Biochemist: The target is an SRPBCC family protein from Mycolicibacterium sp. P1-5, possibly just one domain, and the binder is a nanobody.

Target: MRFNDPVTEIHRTRAVAADPQMIWDVLADFGAVSSWAGFVDHSCLLQHGAAGSLVGTSRRVQLGRSTLVERITDFDPPHTLDYDIEGLPPLVRHLHSRWTLRPIARGLTEVTLTNAVTIGTNPVQRLAERLFGRVTVKRLDLLLACLAKQLEAQHD

Starting nanobody: QVQLQESGGGLVMTGGSLRLSCAVSGRTSGTFMIAWFRQAPGKEREFVSGMEWSDGNKYSADSVKDRFTISRDKTKNTVYLQMNSLKPEDTAVYYCAALYFEDSDTISPDALQLYWGQGTQVTVSS

Folding the sequences together gives this model.
């Protein structure tokens, strides 16, 4: 069913002053996102993945009144981390998030955060995808900024 | 917070016309689109016609675009669906829906909401 479903992708990119493994260690500590992303009200780990794999690891994330559950679907350390996001408004059928870490130079990594949303094909749903994109851009930029700050000087 | 009240449904003969109204009230500043959906017995709710609130851009499903016209009265915050050349296949409960978005500094997914009216029955007899 999903093979031909409409998908809107939004990606944001930021250079972060750290090697990919250092960034990976922050992202892979999955339940701790609220410790570095200050706009996240609360987070905790819900489930561990199977032994030797992060797949299935899930976290609870509180953003205002929204309670989200995010579940790792794929990973390739220290380069990519993929997860699905649940707890969205009913009109949102699917939301997927992907972190991509590409080394630029020693101590400098290009970090891309991509969100792919599926709502639907009718005109209400297409406009909803565009409007959801506005929230998405703001949230992705905030996540990237918080990550960069975490990996920079401690005193902030 | 947005409230929708449909009216204008009823029984009509094949080939006849009806005009549905959707009165929009409450916190309307975040409304981006008003649209009509319909649900026939045993079927899923389907899009009929919609209008973007600010730009007035209009959309209609292919099955009705030559017969149904959406319009609005800005002074009354009311959206209309003029239905002409009605067919038995148009028999359904017609719902008004408002696509609402909190256009603020929020980053929360709940900024996007879809509000529904109670529905009005349209029955087209042969």
């Amino acid at each position: 069913m999903r093979f031909n479903d409409p998908v809107t992708e939004i990606h944001r990119t930021r250079a972060v002053a750290a090697d990919p493994q250092m960034i990976w260690d922050v992202l892979a500590d999955f339940g701790a996102v609220s410790s570095w992303a200050g706009f996240v009200d609360h987070s905790c780990l819900l489930q561990h993945g199977a032994a030797g794999s992060l797949v299935g690891t899930s976290r609870r994330v509180q953003l205002g009144r929204s309670t989200l559950v995010e579940r790792i679907t794929d990973f390739d350390p220290p380069h990519t981390l993929d997860y699905d996001i649940e707890g969205l408004p009913p009109l949102v059928r699917h939301l997927h998030s992907r972190w991509t870490l590409r080394p630029i130079a020693r101590g400098l990594t290009e970090v891309t955060l991509t969100n792919a949303v599926t709502i639907g094909t009718n005109p209400v749903q297409r406009l909803a995808e565009r409007l959801f994109g506005r929230v998405t851009v703001k949230r992705l930029d905030l996540l990237l900024a918080c990550l960069a700050k975490q990996l920079e000087a401690q005193h902030d | 917070q947005v409230q929708l009240q449909e009216s204008g449904g009823g029984l009509v003969m094949t080939g006849g016309s009806l005009r549905l109204s959707c009165a929009v009230s409450g916190r309307t500043s975040g409304t981006f689109m008003i649209a009509w959906f319909r649900q026939a017995p045993g079927k899923e709710r389907e899009f009929v016609s919609g209008m973007e609130w600010s730009d007035g851009n209009k959309y209609s499903a292919d099955s009705v675009k030559d017969r149904f016209t959406i319009s609005r009265d800005k002074t009354k915050n009311t959206v209309y669906l003029q239905m002409n050349s009605l067919k038995p296949e148009d028999t359904a409960v017609y719902y008004c829906a408002a696509l609402y978005f909190e256009d603020s500094d929020t980053i929360s997914p709940d900024a996007l909401q879809l509000y529904w009216g109670q529905g009005t029955q349209v029955t087209v007899s042969s």

Where does it sit?

Structural biologist: Along a largely hydrophobic helical stretch, roughly target P123 to R139, and the neighbouring strands and loops. Numbering is sequential along each chain, not an antibody scheme. All structures and binding outcomes here are predictions, with no measurements behind them.

Biochemist: Each design modifies the incumbent, the best so far. Do I107L, D110L and L114R, all in CDR3, strengthen or weaken the complex?

Structural biologist: They are predicted to weaken it greatly, leaving no reliable pose. Binder I107 lies against target F39, K138 and R139, while D110 is peripheral. Binder L114 meets target L91, where a charge may be unwelcome.

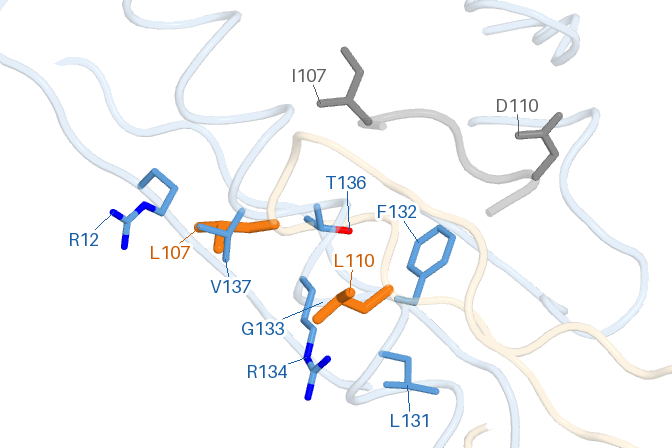
I107L and D110L laid onto the earlier pose near target L131, F132 and R134, with old side chains gray, new ones orange and target residues blue. Each close-up shows one of several predicted models, with close polar atoms joined by dashes; the text counts only contacts that most of the models share.

Biochemist: Is binding diminished with L99I and F101L?

Structural biologist: Yes, sharply, in the prediction. These CDR3 residues cover the target helix. Position 99 keeps target V124 and A128 but loses L127, and 101 keeps V135 but loses L131. Staying hydrophobic is apparently not enough.

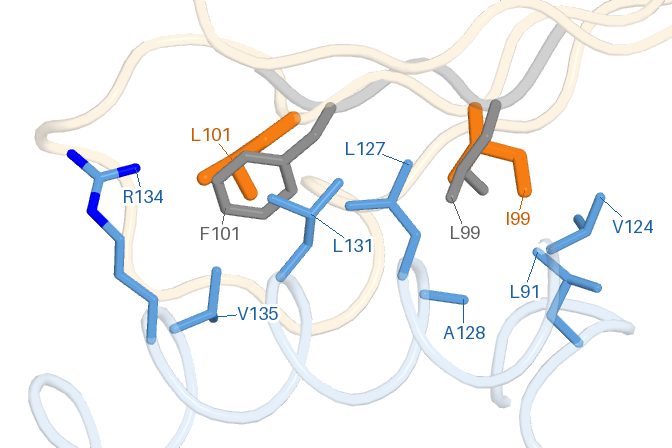
L99I and F101L beside target V124, L127, A128, L131 and V135.

Biochemist: Do D110E and L112R give the target a stronger partner?

Structural biologist: No, a far weaker one is expected, with no dependable pose. Binder L112 nestles among target L91, A128, L131 and F132. Burying arginine there is probably costlier than lengthening the acid at 110.

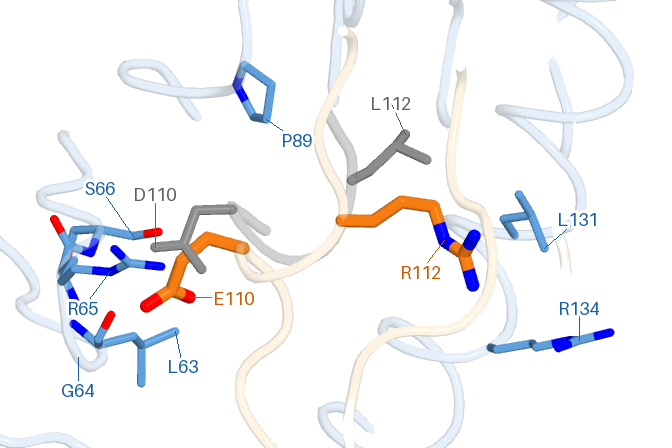
L112R and D110E laid onto the earlier pose near target S66, P89 and L131.

Biochemist: What do F101M and D110N do to the complex?

Structural biologist: They strengthen it in the model, making this the incumbent. Methionine gives up the phenylalanine's packing and only grazes the helix, but N110 settles against target S66 and P89, which aspartate merely brushed. A neutral amide may be easier to bury, though the two effects cannot be separated.

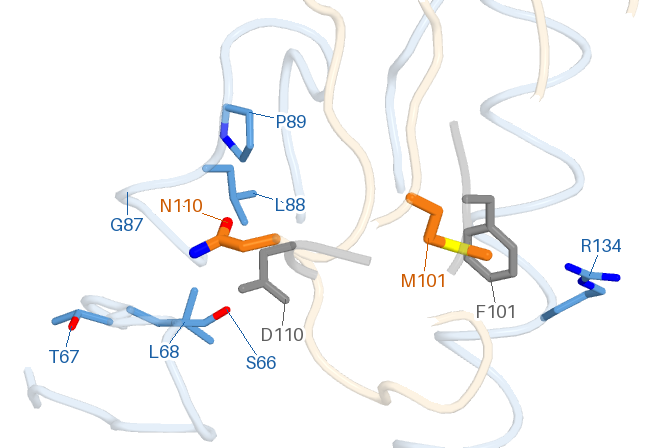
D110N and F101M with target S66, P89 and R134.

Biochemist: Does binding suffer with I107F, S108M and L114D?

Structural biologist: Yes, predicted binding falls steeply, and no pose is trustworthy. The substitutions enlarge a side chain fitted against target F39, remove a hydrogen bond to target S66 and put a charge by target L91. Any could be responsible.

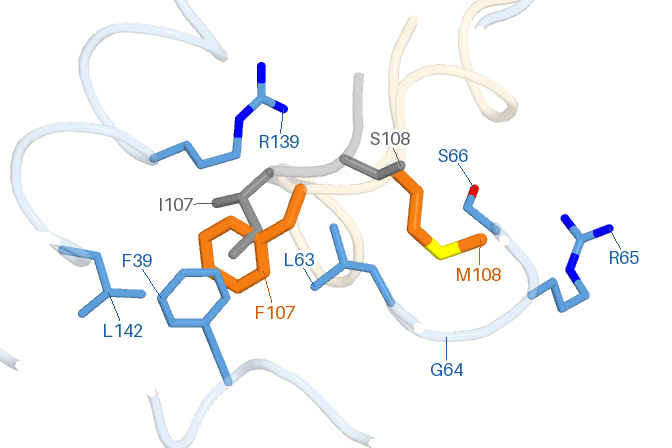
I107F and S108M near target F39, S66, R139 and L142.

Biochemist: Do L99M and S108L make a stronger partner?

Structural biologist: No, a weaker one, as modelled. M99 additionally reaches target L131, and position 108 trades its hydrogen bond to target S66 for packing on L68. But the pose shifts, and binder F32, M33 and F47 each lose a contact, perhaps offsetting the gains.

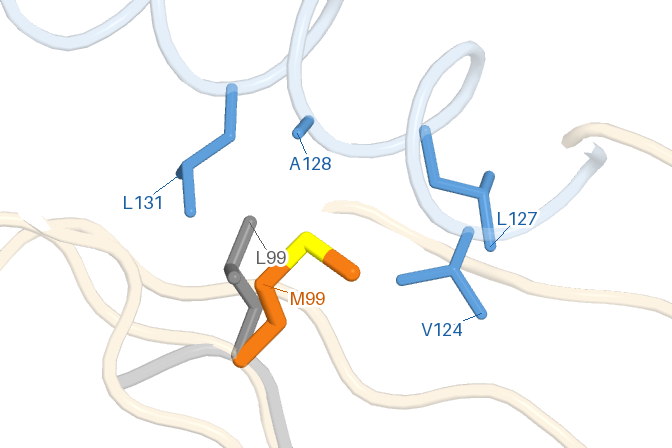
L99M, with the old binder laid onto the new pose, beside target V124, L127, A128 and L131.

Biochemist: Do F32E, in CDR1, with P109W and Q113Y strengthen or weaken the complex?

Structural biologist: They are predicted to strengthen it, and all are carried forward. W109 keeps proline's contacts with target L68, L88, F132 and R139, adds I85, L95 and V135, and hydrogen-bonds to T136. Filling that hydrophobic pocket while satisfying the indole NH is the likeliest gain, since E32 simply retains target L131 and Y113 loses target P89. Binder N110 also gains a hydrogen bond to the target G87 backbone, while S108 loses its own to S66.

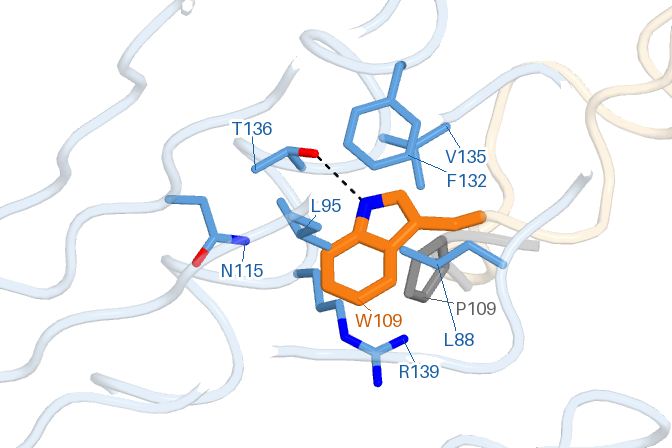
P109W among target L88, L95, F132, V135, T136 and R139.

Biochemist: Is binding diminished with M101Y and W109F?

Structural biologist: Yes, computed binding drops. Y101 restores packing on target L131 and V135, but F109 loses target I85 and V135 and cannot hydrogen-bond to T136. Binder S104 and D105 also let go of target K138. The smaller ring seems a poorer anchor.

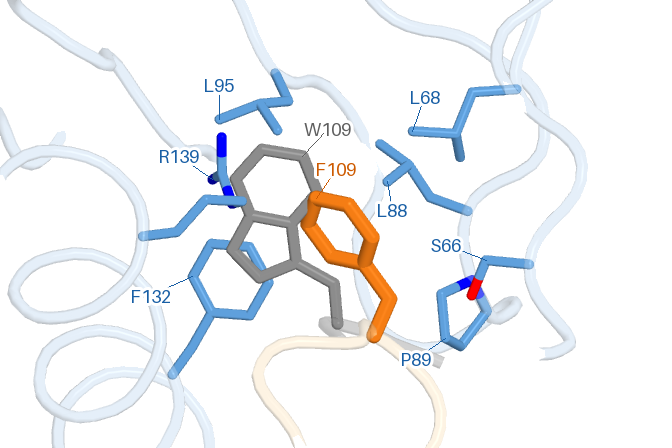
W109F among target L68, L88, L95, F132 and R139.

Biochemist: Is the target better partnered with Y59F, in CDR2, plus L99S and N110W?

Structural biologist: No, much worse by prediction, with no credible pose. Binder Y59 rests on target P123, which phenylalanine could plausibly do too. More suspect are serine's poor coverage of the helix and a bulky ring replacing the amide that bonds to target S66 and G87.

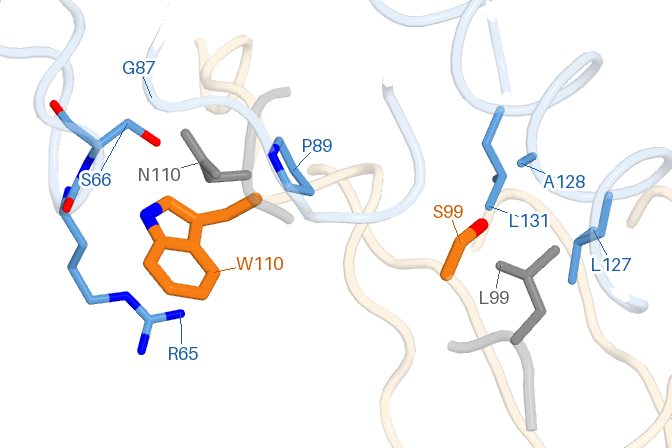
N110W and L99S near target S66, G87, P89, L127 and A128.

Biochemist: Which way do Y59I, L99W and T106F move the complex?

Structural biologist: Toward far weaker predicted binding, without a convincing pose. Tryptophan may crowd target V124, L127 and A128. However, the ring against target P123 also goes, and binder 106, which only skims target V135 and K138, becomes bulky.

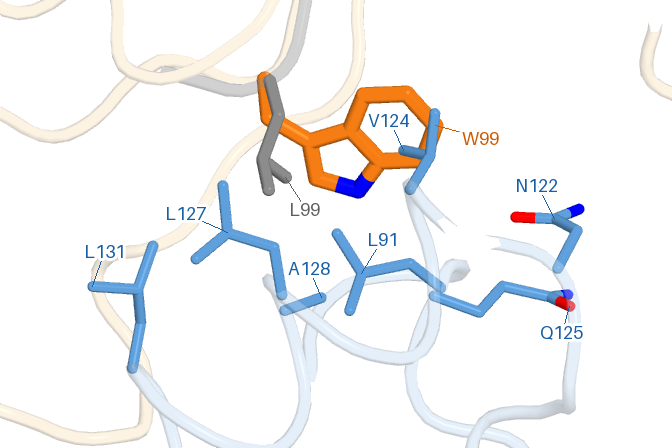
L99W laid onto the earlier pose near target V124, L127 and A128.

Biochemist: Do E32Y, S108N and L114H reduce binding?

Structural biologist: Yes, severely in the model, and the pose is uncertain. Binder E32 lies on target L131, while S108 and L114 now make only glancing contacts. That does little to explain so large a loss.

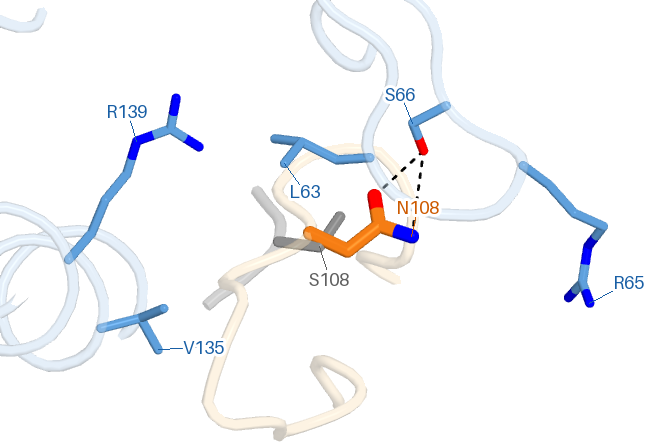
S108N near target L63, S66 and R139.

Biochemist: Do E52R, in CDR2, and S104H yield a stronger partner?

Structural biologist: No, about an equivalent one is predicted, so the incumbent stays. R52 still meets target L127, but the salt bridge to target R130 gives way to neighbouring like charges. H104 keeps the hydrogen bond to target K138, which uses its backbone. The salt bridge seems dispensable, unless histidine compensates.

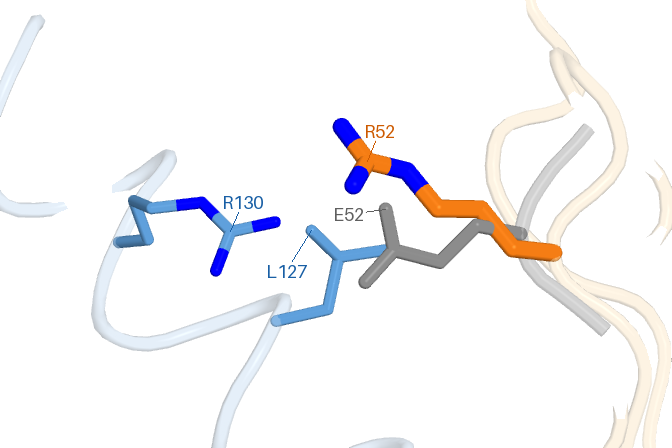
E52R beside target L127 and R130.

Biochemist: Do Y59D, L99F and N110F strengthen or weaken things?

Structural biologist: They weaken the modelled complex drastically, and no pose can be relied on. Aspartate puts a charge by target P123, one phenylalanine may crowd the helix, and the other cannot reproduce the amide's hydrogen bonds.

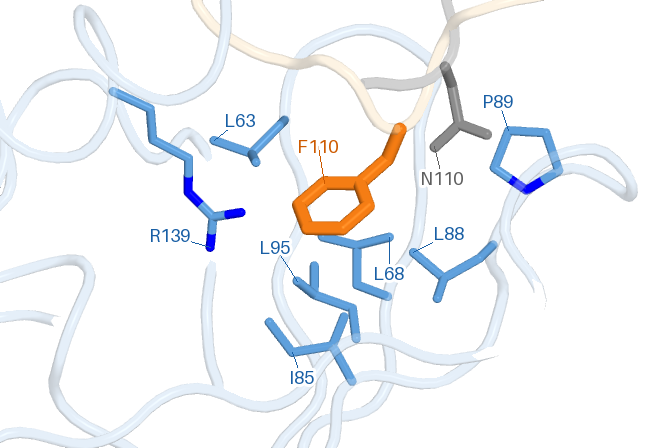
N110F near target L68, L88, P89 and R139.

Biochemist: Is binding diminished with W109I and N110Q?

Structural biologist: Yes, it is expected to be. I109 loses target I85, L95, V135 and the T136 hydrogen bond, retreating to proline's old contacts. Q110 still bonds to target G87 but loses P89 and the bond to S66. An underfilled pocket would fit both this and the F109 design.

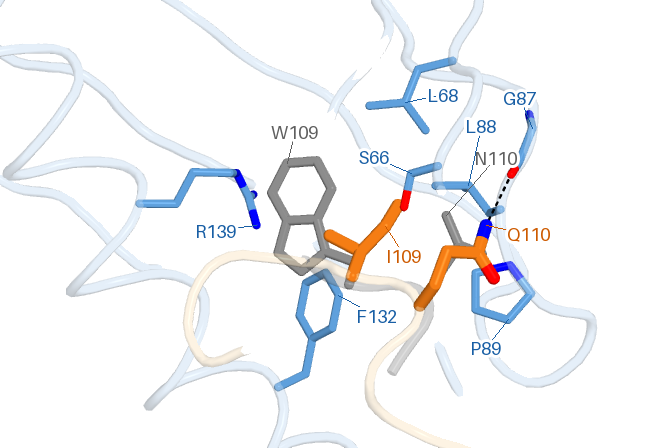
W109I and N110Q with target S66, L68, G87, L88 and F132.

Biochemist: Would L99I with S104D give a stronger partner?

Structural biologist: No, a much weaker one in the prediction. I99 keeps the leucine's target partners, and D104 adds a salt bridge to target R134, although binder N110 loses target G87 and P89. The contacts hardly account for the size of the drop, but both I99 designs fare badly, so its branching near the backbone may fit poorly.

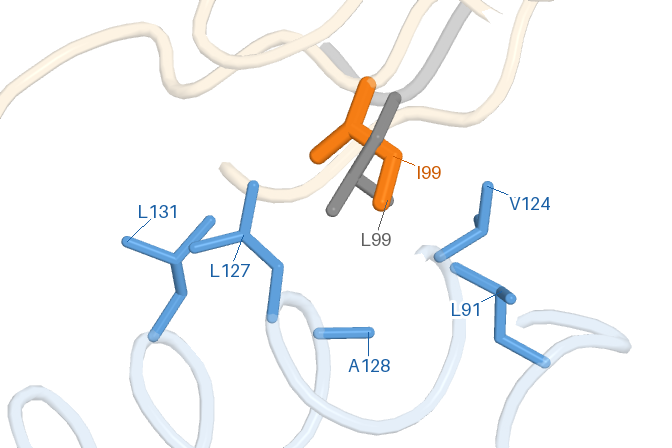
L99I beside target V124, L127 and A128.

Biochemist: What is the effect of A35G, Y59M and I107V?

Structural biologist: Predicted binding weakens greatly. Binder 35 remains marginal, but M59 leaves target P123 for R126 and R130, and binder M33 loses target P123 and V124. The shorter V107 keeps target F39 and K138 while losing L63 and R139. Both ends of the interface seem to loosen.

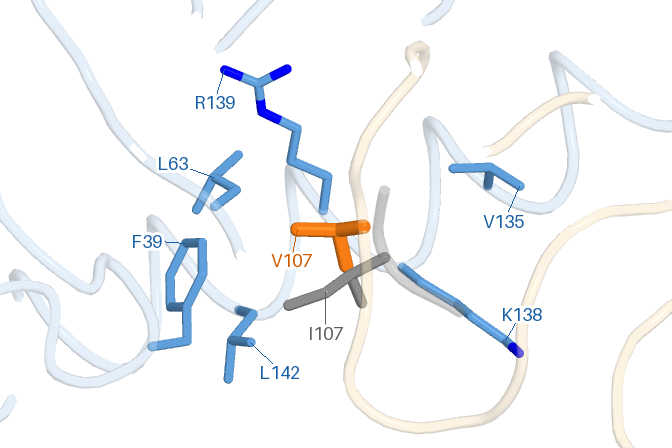
I107V near target F39, L63, K138 and R139.

Biochemist: Is binding reduced with T106A and L114W?

Structural biologist: Yes, heavily, as computed, and no pose is secure. Both original residues touch the target only lightly, so lost contacts explain little. Tryptophan may lack room beside target L91 and V124.

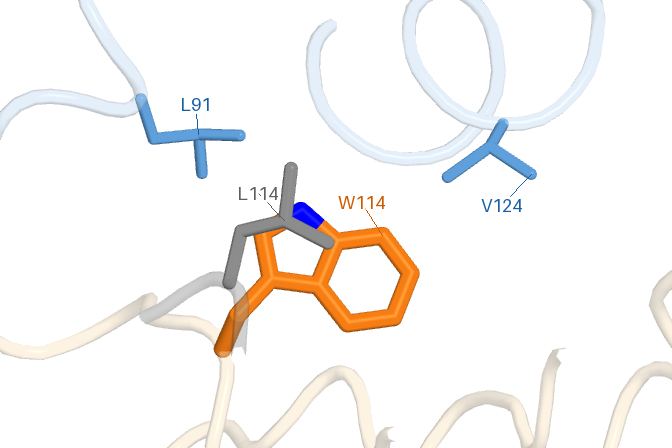
L114W near target L91 and V124.

Biochemist: Do L112I and L114T make a stronger partner?

Structural biologist: No, a far weaker one is predicted. I112 holds target L131 and F132 but loses L91 and A128, T114 just brushes target L91, and binder N110 loses its bond to target G87. Leucine's shape appears to matter here too.

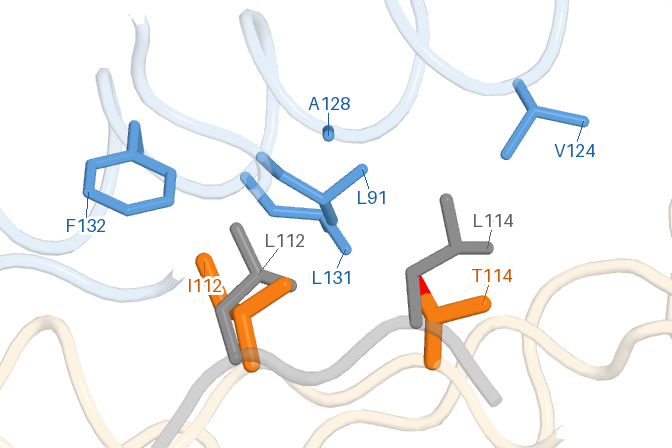
L112I and L114T among target L91, A128, L131 and F132.

Biochemist: Which design is best overall?

Structural biologist: The one carrying F32E, F101M, P109W, D110N and Q113Y, which has a confidently modelled interface and better predicted binding than the start.

Final nanobody: QVQLQESGGGLVMTGGSLRLSCAVSGRTSGTEMIAWFRQAPGKEREFVSGMEWSDGNKYSADSVKDRFTISRDKTKNTVYLQMNSLKPEDTAVYYCAALYMEDSDTISWNALYLYWGQGTQVTVSS

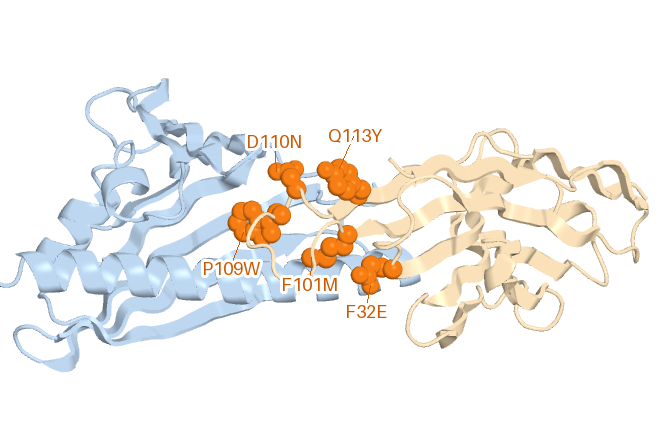
The whole final complex, with the target pale blue, the binder pale orange and side chains that differ from the start as orange spheres.

Biochemist: So what does this target want?

Structural biologist: The predictions favor a closely fitted hydrophobic CDR3. Tryptophan at binder 109 fills the pocket and bonds to target T136, and asparagine at 110 bonds to target S66 and G87. Leucines at 99 and 112 cover the helix, and isoleucine at 107 meets target F39 and L63. Binder M33, F37, F47 and Y59 hold the end around target P123 and V124, while 52 and 104 seem able to change, at least together.

Because substitutions come in groups, individual blame remains an inference. Still, the predictions argue against shrinking 109, placing aromatics at 110, burying charge at 112, or replacing L99, I107 or L112 even with similar residues. They also favor keeping Y59 and L114, since every design that changes either fares far worse.